# Side-chain swaps in a minibinder against an LprI-like protein

The target was the lysozyme inhibitor LprI-like N-terminal domain-containing protein.

Target sequence: MKSMAWLILATLAFGAHAADEEGSSPCDNAETEQQNYDCAVDNRKTAERELSASFDDLLSQVGDKYKGEPAKLNELKKRLTDAENLWKQLRDADCKVETFDQKPGKAFDTAQNNCIAQRSDDRSEYLQSLGLQDGEAEPE

Starting binder sequence: GLSESQLYALKRLAKKYVKKYGSVTPEEFEELYQFLIEEAEKMPAEPVESYVEAYVKRMLEEKRAQ

A model of the two together, with the target as the first chain:
């Protein structure tokens, strides 16, 4: 006897969430090529916003950790910033490689935006893991 | 079915809410993701994020109760 109670609760949860309606997203309907592109653009914008937030959080944690050591703090912030700028260039280049067989146009742009979104989310996870790892300071 | 962009958007949301409410192995994540895809295909065009949050929260609570 599996999932009967789960199915009932899922139905009720669905109805309750519909009553609170959030704003729509470009990804709610992506049946046309244009809608799929708009969803990909939103995927990228959301992922890049979260990446920027993850990087800022890491800088804040570094600031707290090295607050009494300004020379060390400044050097680590520079290394982190330089690495992030280089990584963004690599991300963009890799996404051009992954879409090499796509002809210019909306399908290419959709694939580019989704690739950038995925790699940016992966980077966000990495940056968040750096903030949680004691004894593994970035320069090491 | 869902477009490529919608599949990625759903994966993003699944990862977000697994992180918020617990953790899963890679195999458990794939099972969850396939479940969410199947449920999204049955739904009207409603805000996808609230559905994903509710399902992930419920499923992880049930996993912990086992």
């Amino acid at each position: 006897m599996k999932s009967m109670a789960w199915l009932i609760l899922a139905t009720l949860a669905f109805g309750a969430h519909a009553a609170d309606e959030e704003g729509s997203s470009p990804c709610d309907n992506a049946e046309t090529e244009q809608q799929n592109y708009d969803c990909a653009v939103d995927n990228r914008k959301t992922a890049e916003r979260e990446l920027s937030a993850s990087f800022d959080d890491l800088l804040s944690q570094v600031g707290d950790k090295y607050k009494g050591e300004p020379a060390k703090l400044n050097e680590l912030k520079k290394r982190l910033t330089d690495a992030e700028n280089l990584w963004k260039q690599l991300r963009d280049a890799d996404c051009k490689v992954e879409t090499f067989d796509q002809k210019p146009g909306k399908a290419f742009d959709t694939a580019q935006n989704n690739c950038i979104a995925q790699r940016s989310d992966d980077r966000s996870e990495y940056l968040q893991s750096l903030g949680l790892q004691d004894g593994e300071a970035e320069p090491e | 079915g869902l477009s490529e962009s919608q599949l990625y958007a759903l994966k993003r949301l699944a990862k977000k809410y697994v992180k918020k409410y617990g953790s899963v192995t890679p195999e458990e994540f794939e099972e969850l993701y396939q479940f969410l895809i199947e449920e999204a295909e049955k739904m009207p065009a409603e805000p996808v994020e609230s559905y994903v949050e509710a399902y992930v929260k419920r499923m992880l609570e049930e996993k912990r109760a086992q």

All structures and binding outcomes here were computed, and none was measured.

## Round 1: Q6->E

With Q6->E, the binder was predicted to be looser than the parent sequence, meaning the best design so far. In binder helix 1, Q6 had hydrogen-bonded to the backbone of target C27 and rested against target A30. E6 still touched A30, but bonded to that residue's backbone instead. Glutamine can donate a hydrogen bond and charged glutamate cannot, so this target loop may have preferred a neutral donor. The swap was dropped.

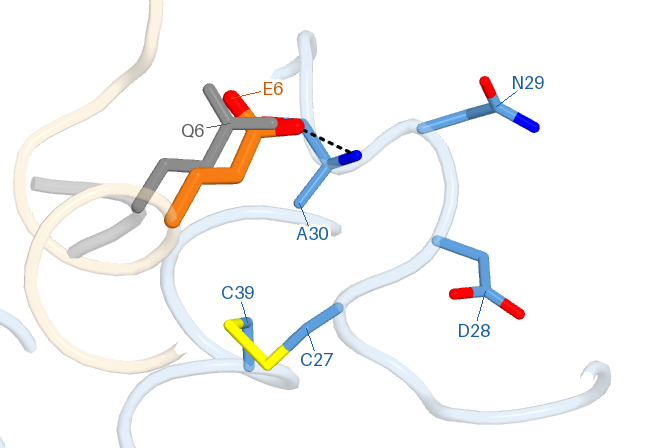
Q6->E beside target C27, D28, N29 and A30, with the old side chain gray, the new one orange and target residues blue. Dashes in these pictures mark polar contacts in a single prediction; the text counts only contacts that most of the models share.

## Round 2: S5->Y/R12->F

S5->Y/R12->F made the modelled binding far worse, and neither swap was kept. In binder helix 1, S5 had nestled against target N36, C39 and A40, hydrogen-bonding to N36, N43 and N114. Binder R12 had lain against target T46 and formed a salt bridge with target D121.

The variant could not be placed reliably, so its contacts were unknown. Tyrosine may have crowded the serine's site, and phenylalanine has no charge for a salt bridge, but the two effects could not be separated.

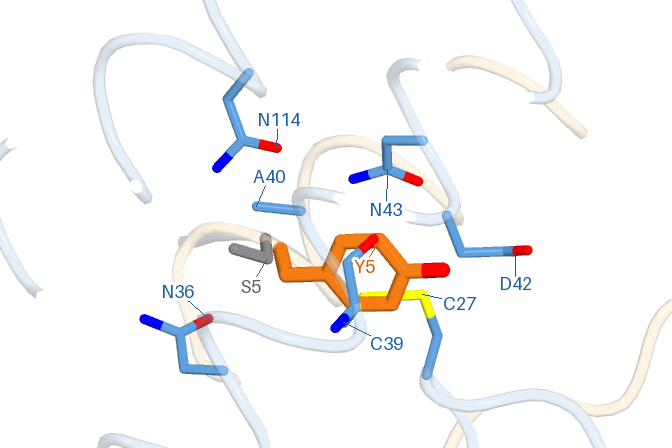
S5->Y near target N36, C39, A40, N43 and N114, with the variant laid onto the parent's pose.

## Round 3: F35->L

For F35->L, the predicted binding verdict was neutral, and the parent sequence stayed. Neither side chain at this position in binder helix 2 held a lasting contact with the target. The binder shifted and its Y51 left target F14, at no evident cost.

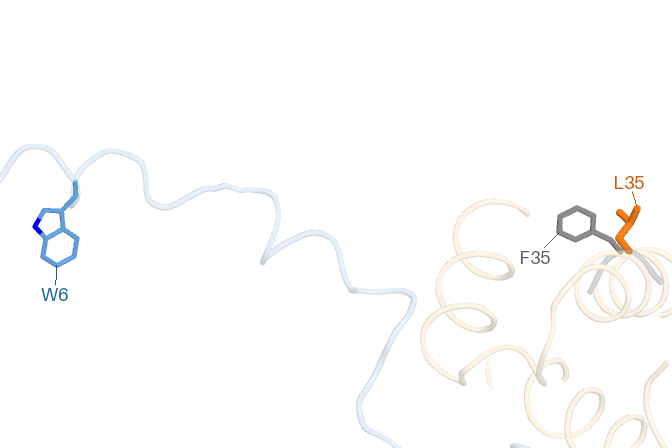
F35->L near target W6.

## Round 4: E62->I

The E62->I binder was expected to be on par with the parent sequence and was not retained. Position 62, in binder helix 3, made no consistent target contact whether charged or hydrophobic. Binder Y51 and Y55 lost their packing against target F14 and A10, respectively, which suggested that those contacts contributed little.

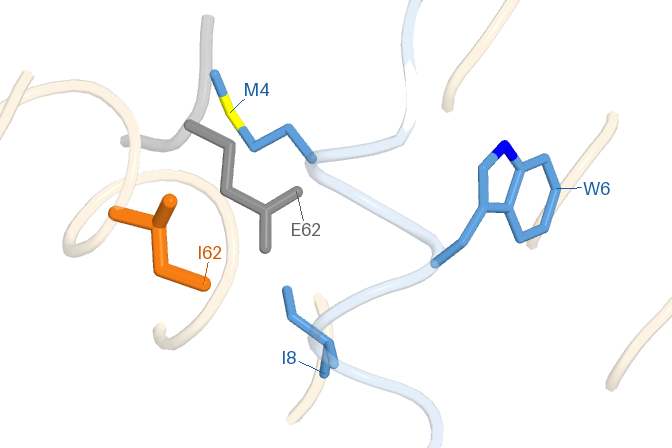
E62->I near target M4, W6 and I8.

## Round 5: A45->K

A45->K left predicted binding about the same, so alanine stayed. In a binder loop, A45 had grazed target D28 and N29, while K45 only brushed D28 and formed no salt bridge. The pose moved, bringing binder E31 onto target M1 and separating binder Y51 and Y55 from target F14 and A10. Simply placing opposite charges near each other brought no apparent benefit.

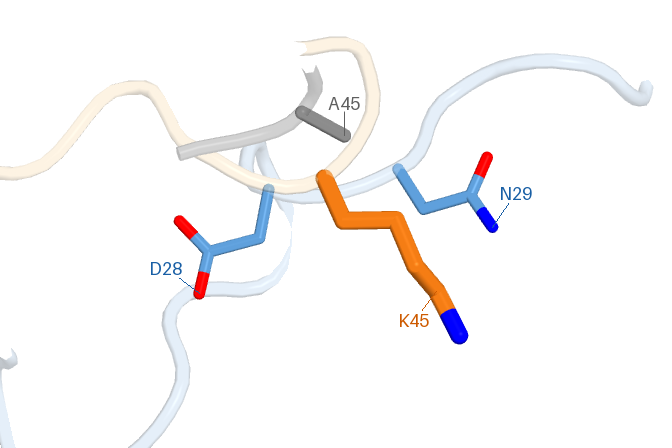
A45->K beside target D28 and N29.

## Round 6: Y8->V

For Y8->V, the computed binding verdict was favorable, and this variant became the parent sequence. In binder helix 1, Y8 had lain against target N43, A117 and Q118 and hydrogen-bonded to target D121. V8 gave up that bond and fitted against target N43, N114 and Q118.

As the binder resettled, its R12 gained hydrogen bonds to the side chain and backbone of target N43, and its L32 met target W6. A compact side chain plausibly let helix 1 sit better against the target helices, outweighing the lost bond.

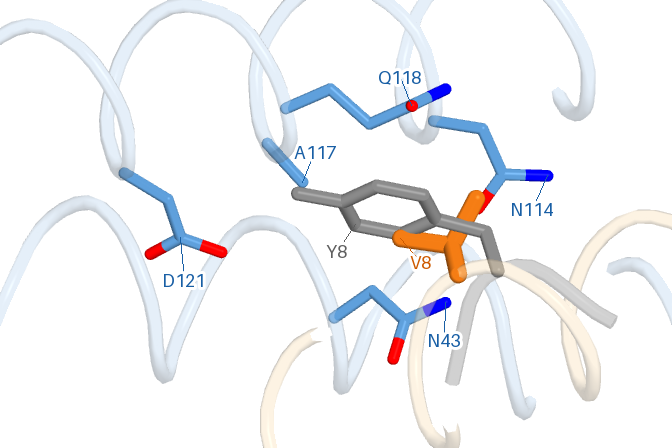
Y8->V among target N43, N114, A117, Q118 and D121.

## Round 7: S5->Y/E31->I

With S5->Y/E31->I, the binder was predicted to be far looser than the parent sequence, and both swaps were discarded. Binder Y5 pressed against target N36, C39, T110 and N114 and kept the backbone hydrogen bond to target N43, but lost serine's bonds to N36 and N114. In binder helix 2, E31 had hydrogen-bonded to target S3, whereas I31 touched target L7.

The pose changed and binder F35 reached target T11, while binder S3, V8 and L32 lost contacts with target N36, N114 and W6, respectively. Both variants carrying Y5 fared very poorly, suggesting that this polar site needed a small side chain, although that swap was never tested alone.

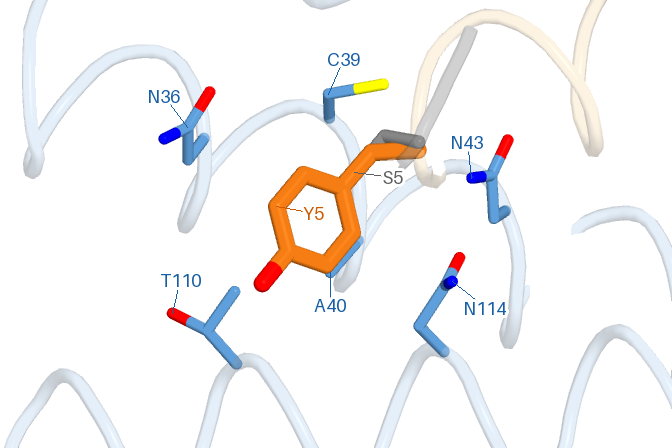
S5->Y among target N36, C39, N43, T110 and N114.

## Round 8: Y55->L

Y55->L made no real difference to modelled binding and was set aside. In binder helix 3, Y55 had only skimmed target L9, A10 and T11, and L55 had no stable partner. A shift removed binder P47's packing against target D28, but also took binder E49 away from that like-charged residue. The loss and the relief may have offset each other.

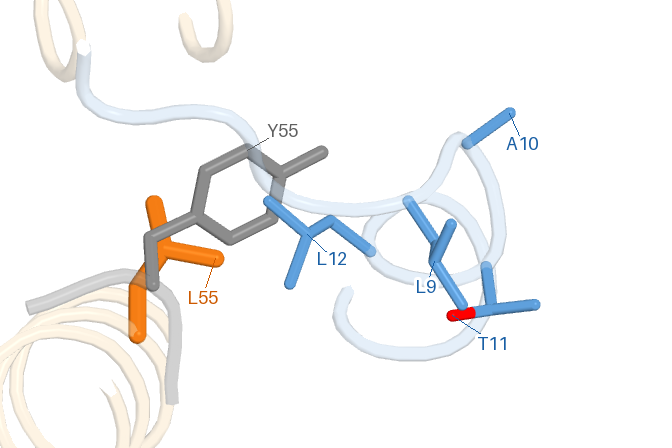
Y55->L near target L9, A10, T11 and L12.

## Round 9: A9->Y

The predicted binding verdict on A9->Y was favorable, and Y9 joined V8 in the parent sequence. At this position in binder helix 1, both alanine and tyrosine leaned on target C27. In the adjusted pose, binder R12 traded its hydrogen bonds to target N43 for a bond to T46 and packing against A47, while binder L32 left target W6.

The larger ring may have covered the surface around target C27 more fully, or the benefit may have come from the repositioned arginine.

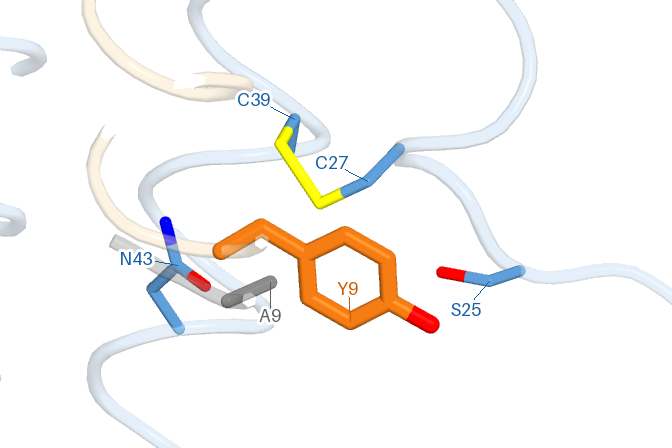
A9->Y beside target S25, C27, C39 and N43.

## Round 10: R12->W/R58->M

R12->W/R58->M made computed binding far worse, and the pair was rejected. Binder R12 had stretched along target N43, A47 and D121, with a hydrogen bond to T46 and a salt bridge to D121. R58, in binder helix 3, had held no regular target contact. No dependable pose emerged for the variant.

Losing R12 was the likelier cause, since tryptophan offers neither its charge nor its flexible reach. That reading agreed with round 2, though both rounds included a second swap.

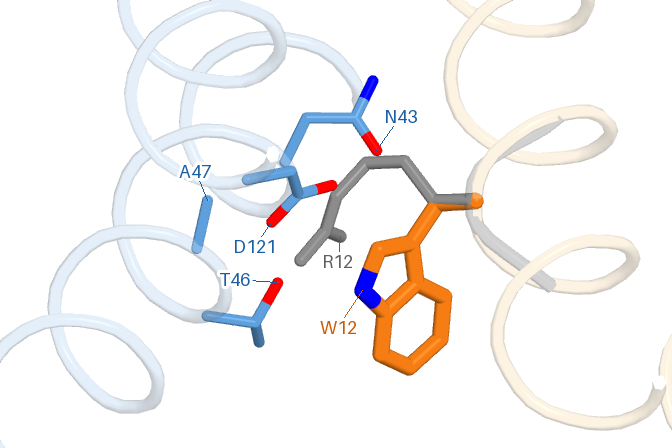
R12->W near target N43, T46, A47 and D121, with the variant laid onto the parent's pose.

## Round 11: Y51->E

The Y51->E binder was expected to be far looser than the parent sequence, so tyrosine stayed. Neither residue at this position in binder helix 3 engaged the target consistently, so direct contacts did not explain the result.

The binder moved, its P47 left target D28, and its E46 came close to that same negative residue. A new salt bridge between binder K16 and target E50 evidently did not compensate. The added charge may have disturbed the binder's own packing or its approach to an acidic target surface.

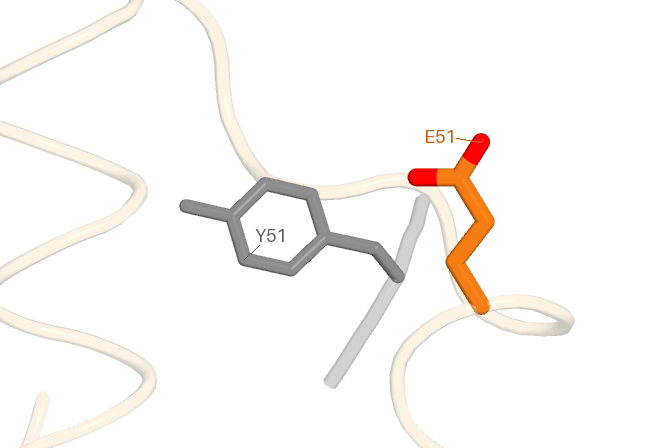
Y51->E with the old binder laid onto the new pose and no target residue close enough to be drawn.

## Round 12: A54->E/R58->A

For A54->E/R58->A, the modelled binding verdict was neutral, and the parent sequence was unchanged. Both positions lay in binder helix 3, without persistent target contacts before or after. This helix tolerated becoming more negative, so the effect of Y51->E was probably specific to its position.

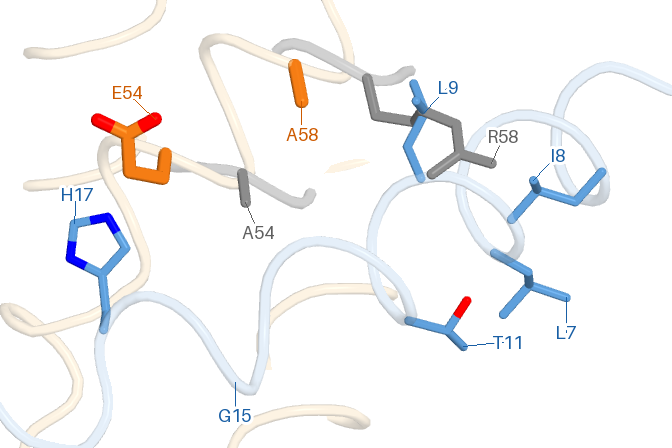
A54->E/R58->A near target L7, I8, L9, T11, G15 and H17.

## Round 13: F35->Y

With F35->Y, predicted binding was on par with the parent sequence, which kept F35. The pose moved, but the added hydroxyl in binder helix 2 found no lasting partner on the target. Like leucine earlier, tyrosine was tolerated at a position that stayed largely outside the interface.

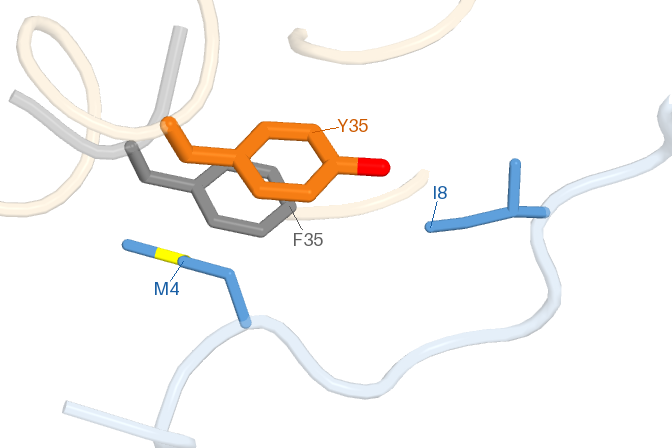
F35->Y near target M4 and I8.

## Round 14: Y51->V/E53->H

Y51->V/E53->H left computed binding essentially unchanged and was not carried forward. In binder helix 3, V51 stayed free of the target, as Y51 had. H53 touched and hydrogen-bonded to target E22, whereas E53 had lacked a partner. With a shift in pose, target D28 lost its contact with binder P47 and bonded to the backbone of binder V48.

Position 51 thus seemed to accept a small hydrophobic residue better than glutamate, although H53 could have masked a cost.

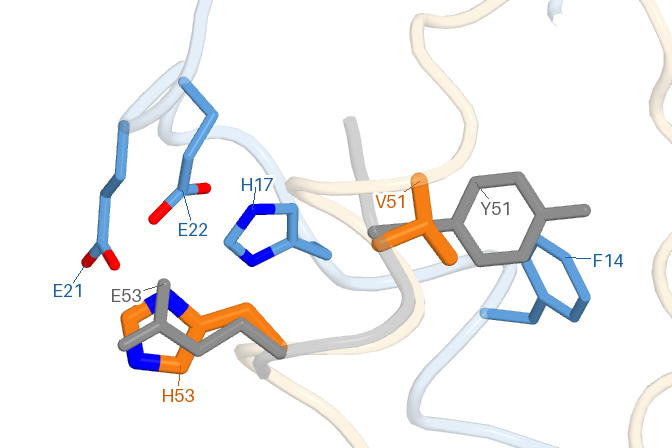
Y51->V/E53->H near target F14, H17, E21 and E22, with the old binder laid onto the new pose.

## Round 15: E4->S/R58->H

The predicted binding verdict on E4->S/R58->H was neutral, and neither swap was adopted. In binder helix 1, E4 had lightly brushed target N36, T110, A111 and N114, while S4 hydrogen-bonded to N36. In binder helix 3, H58 grazed target L9, where R58 had made no firm contact. An exposed hydrogen bond competes with water, which may explain why the new one brought no clear gain.

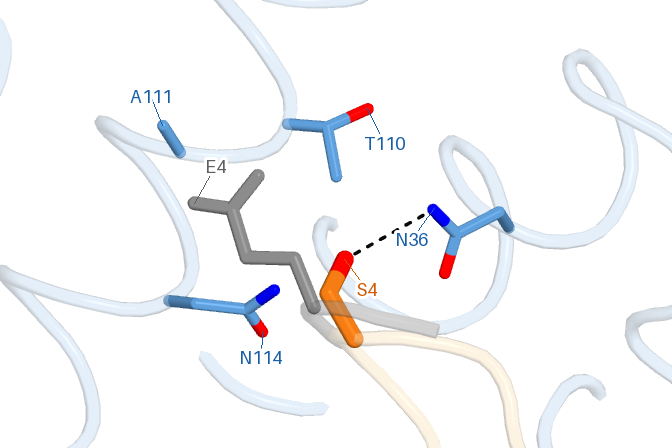
E4->S beside target N36, T110, A111 and N114.

## Round 16: A45->G/V48->I

With A45->G/V48->I, the binder was predicted to be tighter, and both swaps entered the parent sequence. Neither old residue had held a stable target contact in the preceding parent. G45, in the binder loop, now skimmed target D28 and N29. I48, in binder helix 3, settled against target D28 and hydrogen-bonded to it through its own backbone, as the pose shifted and binder P47 moved off D28.

Glycine may have freed the loop to turn while isoleucine supplied more packing surface, but neither was tested alone. A similar backbone bond had appeared in round 14 without a gain, so that bond was probably not the whole explanation.

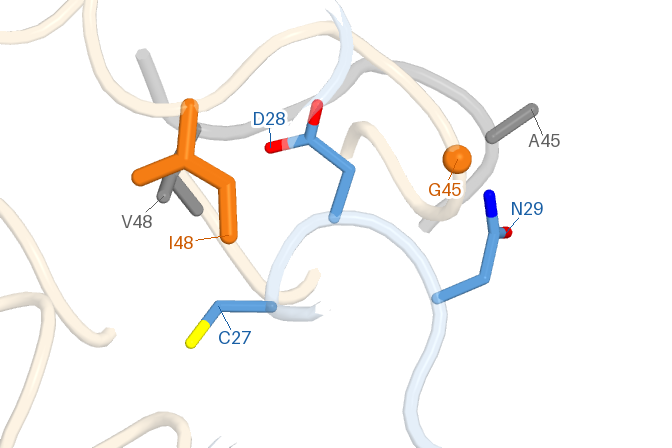
A45->G/V48->I beside target C27, D28 and N29.

## Round 17: A54->Y

A54->Y made the modelled binding no different, and alanine remained. In binder helix 3, A54 by now rested against target F14. Y54 reached both F14 and target H17, and binder M43 also met F14. As in rounds 3 to 5, changing the contacts around target F14 seemed to matter little.

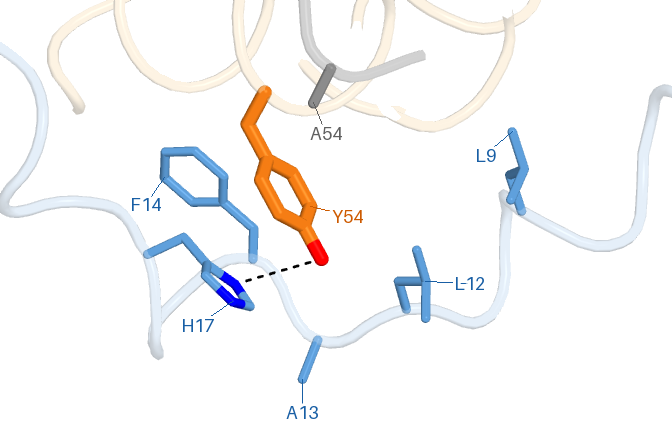
A54->Y near target L9, L12, A13, F14 and H17.

## Round 18: E46->G

For E46->G, the computed binding verdict was neutral, and the swap was not kept. Both residues at this binder loop position made only glancing contact with target D28. Removing the negative charge might have eased repulsion, but any repulsion in this pose was apparently weak.

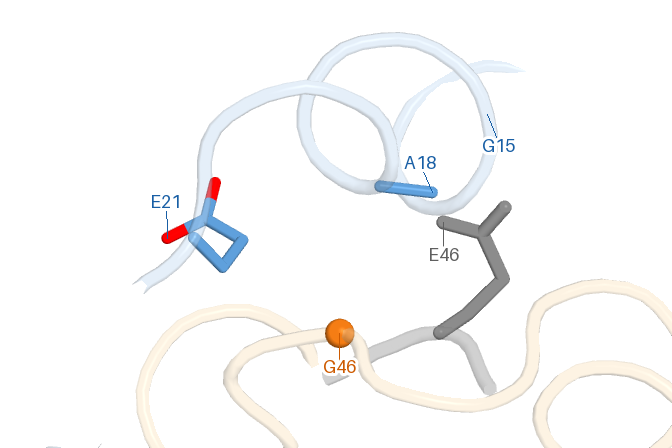
E46->G shown with target G15, A18 and E21.

## The resulting design

The best design overall carried Y8->V/A9->Y/A45->G/V48->I. It was predicted to bind far better than the starting sequence, and its interface was modelled with confidence.

Final binder sequence: GLSESQLVYLKRLAKKYVKKYGSVTPEEFEELYQFLIEEAEKMPGEPIESYVEAYVKRMLEEKRAQ

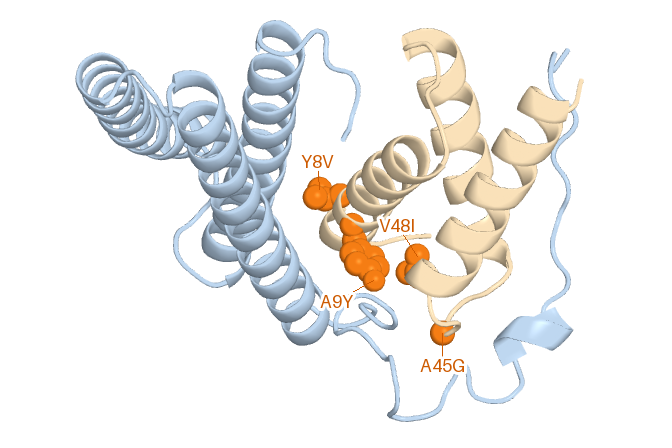
The whole final complex, with the target pale blue, the binder pale orange and the side chains that differ from the start as orange spheres.

## What this target wanted from a binder

The predictions favored an interface carried by binder helix 1. Near its start, they favored small or neutral polar residues: binder S3 bonding to target N36, binder S5 fitting among target N36, N43 and N114, and binder Q6 bonding to the backbone of target C27. Further along, they favored a compact V8 against target N114 and Q118, an aromatic Y9 against target C27, and a long, positive R12 reaching target T46 and D121. Binder K15 and K19 paired with target D122 and Q128, respectively, though neither was varied.

At a second patch, around target D28, the predictions favored a flexible binder G45 together with a hydrophobic I48. Changes at binder positions 35, 54, 55 and 62 offered little.

The swaps to avoid were glutamate at binder position 6 and especially at 51. On the evidence of paired swaps, the predictions also disfavored a bulky ring in place of binder S5 or R12.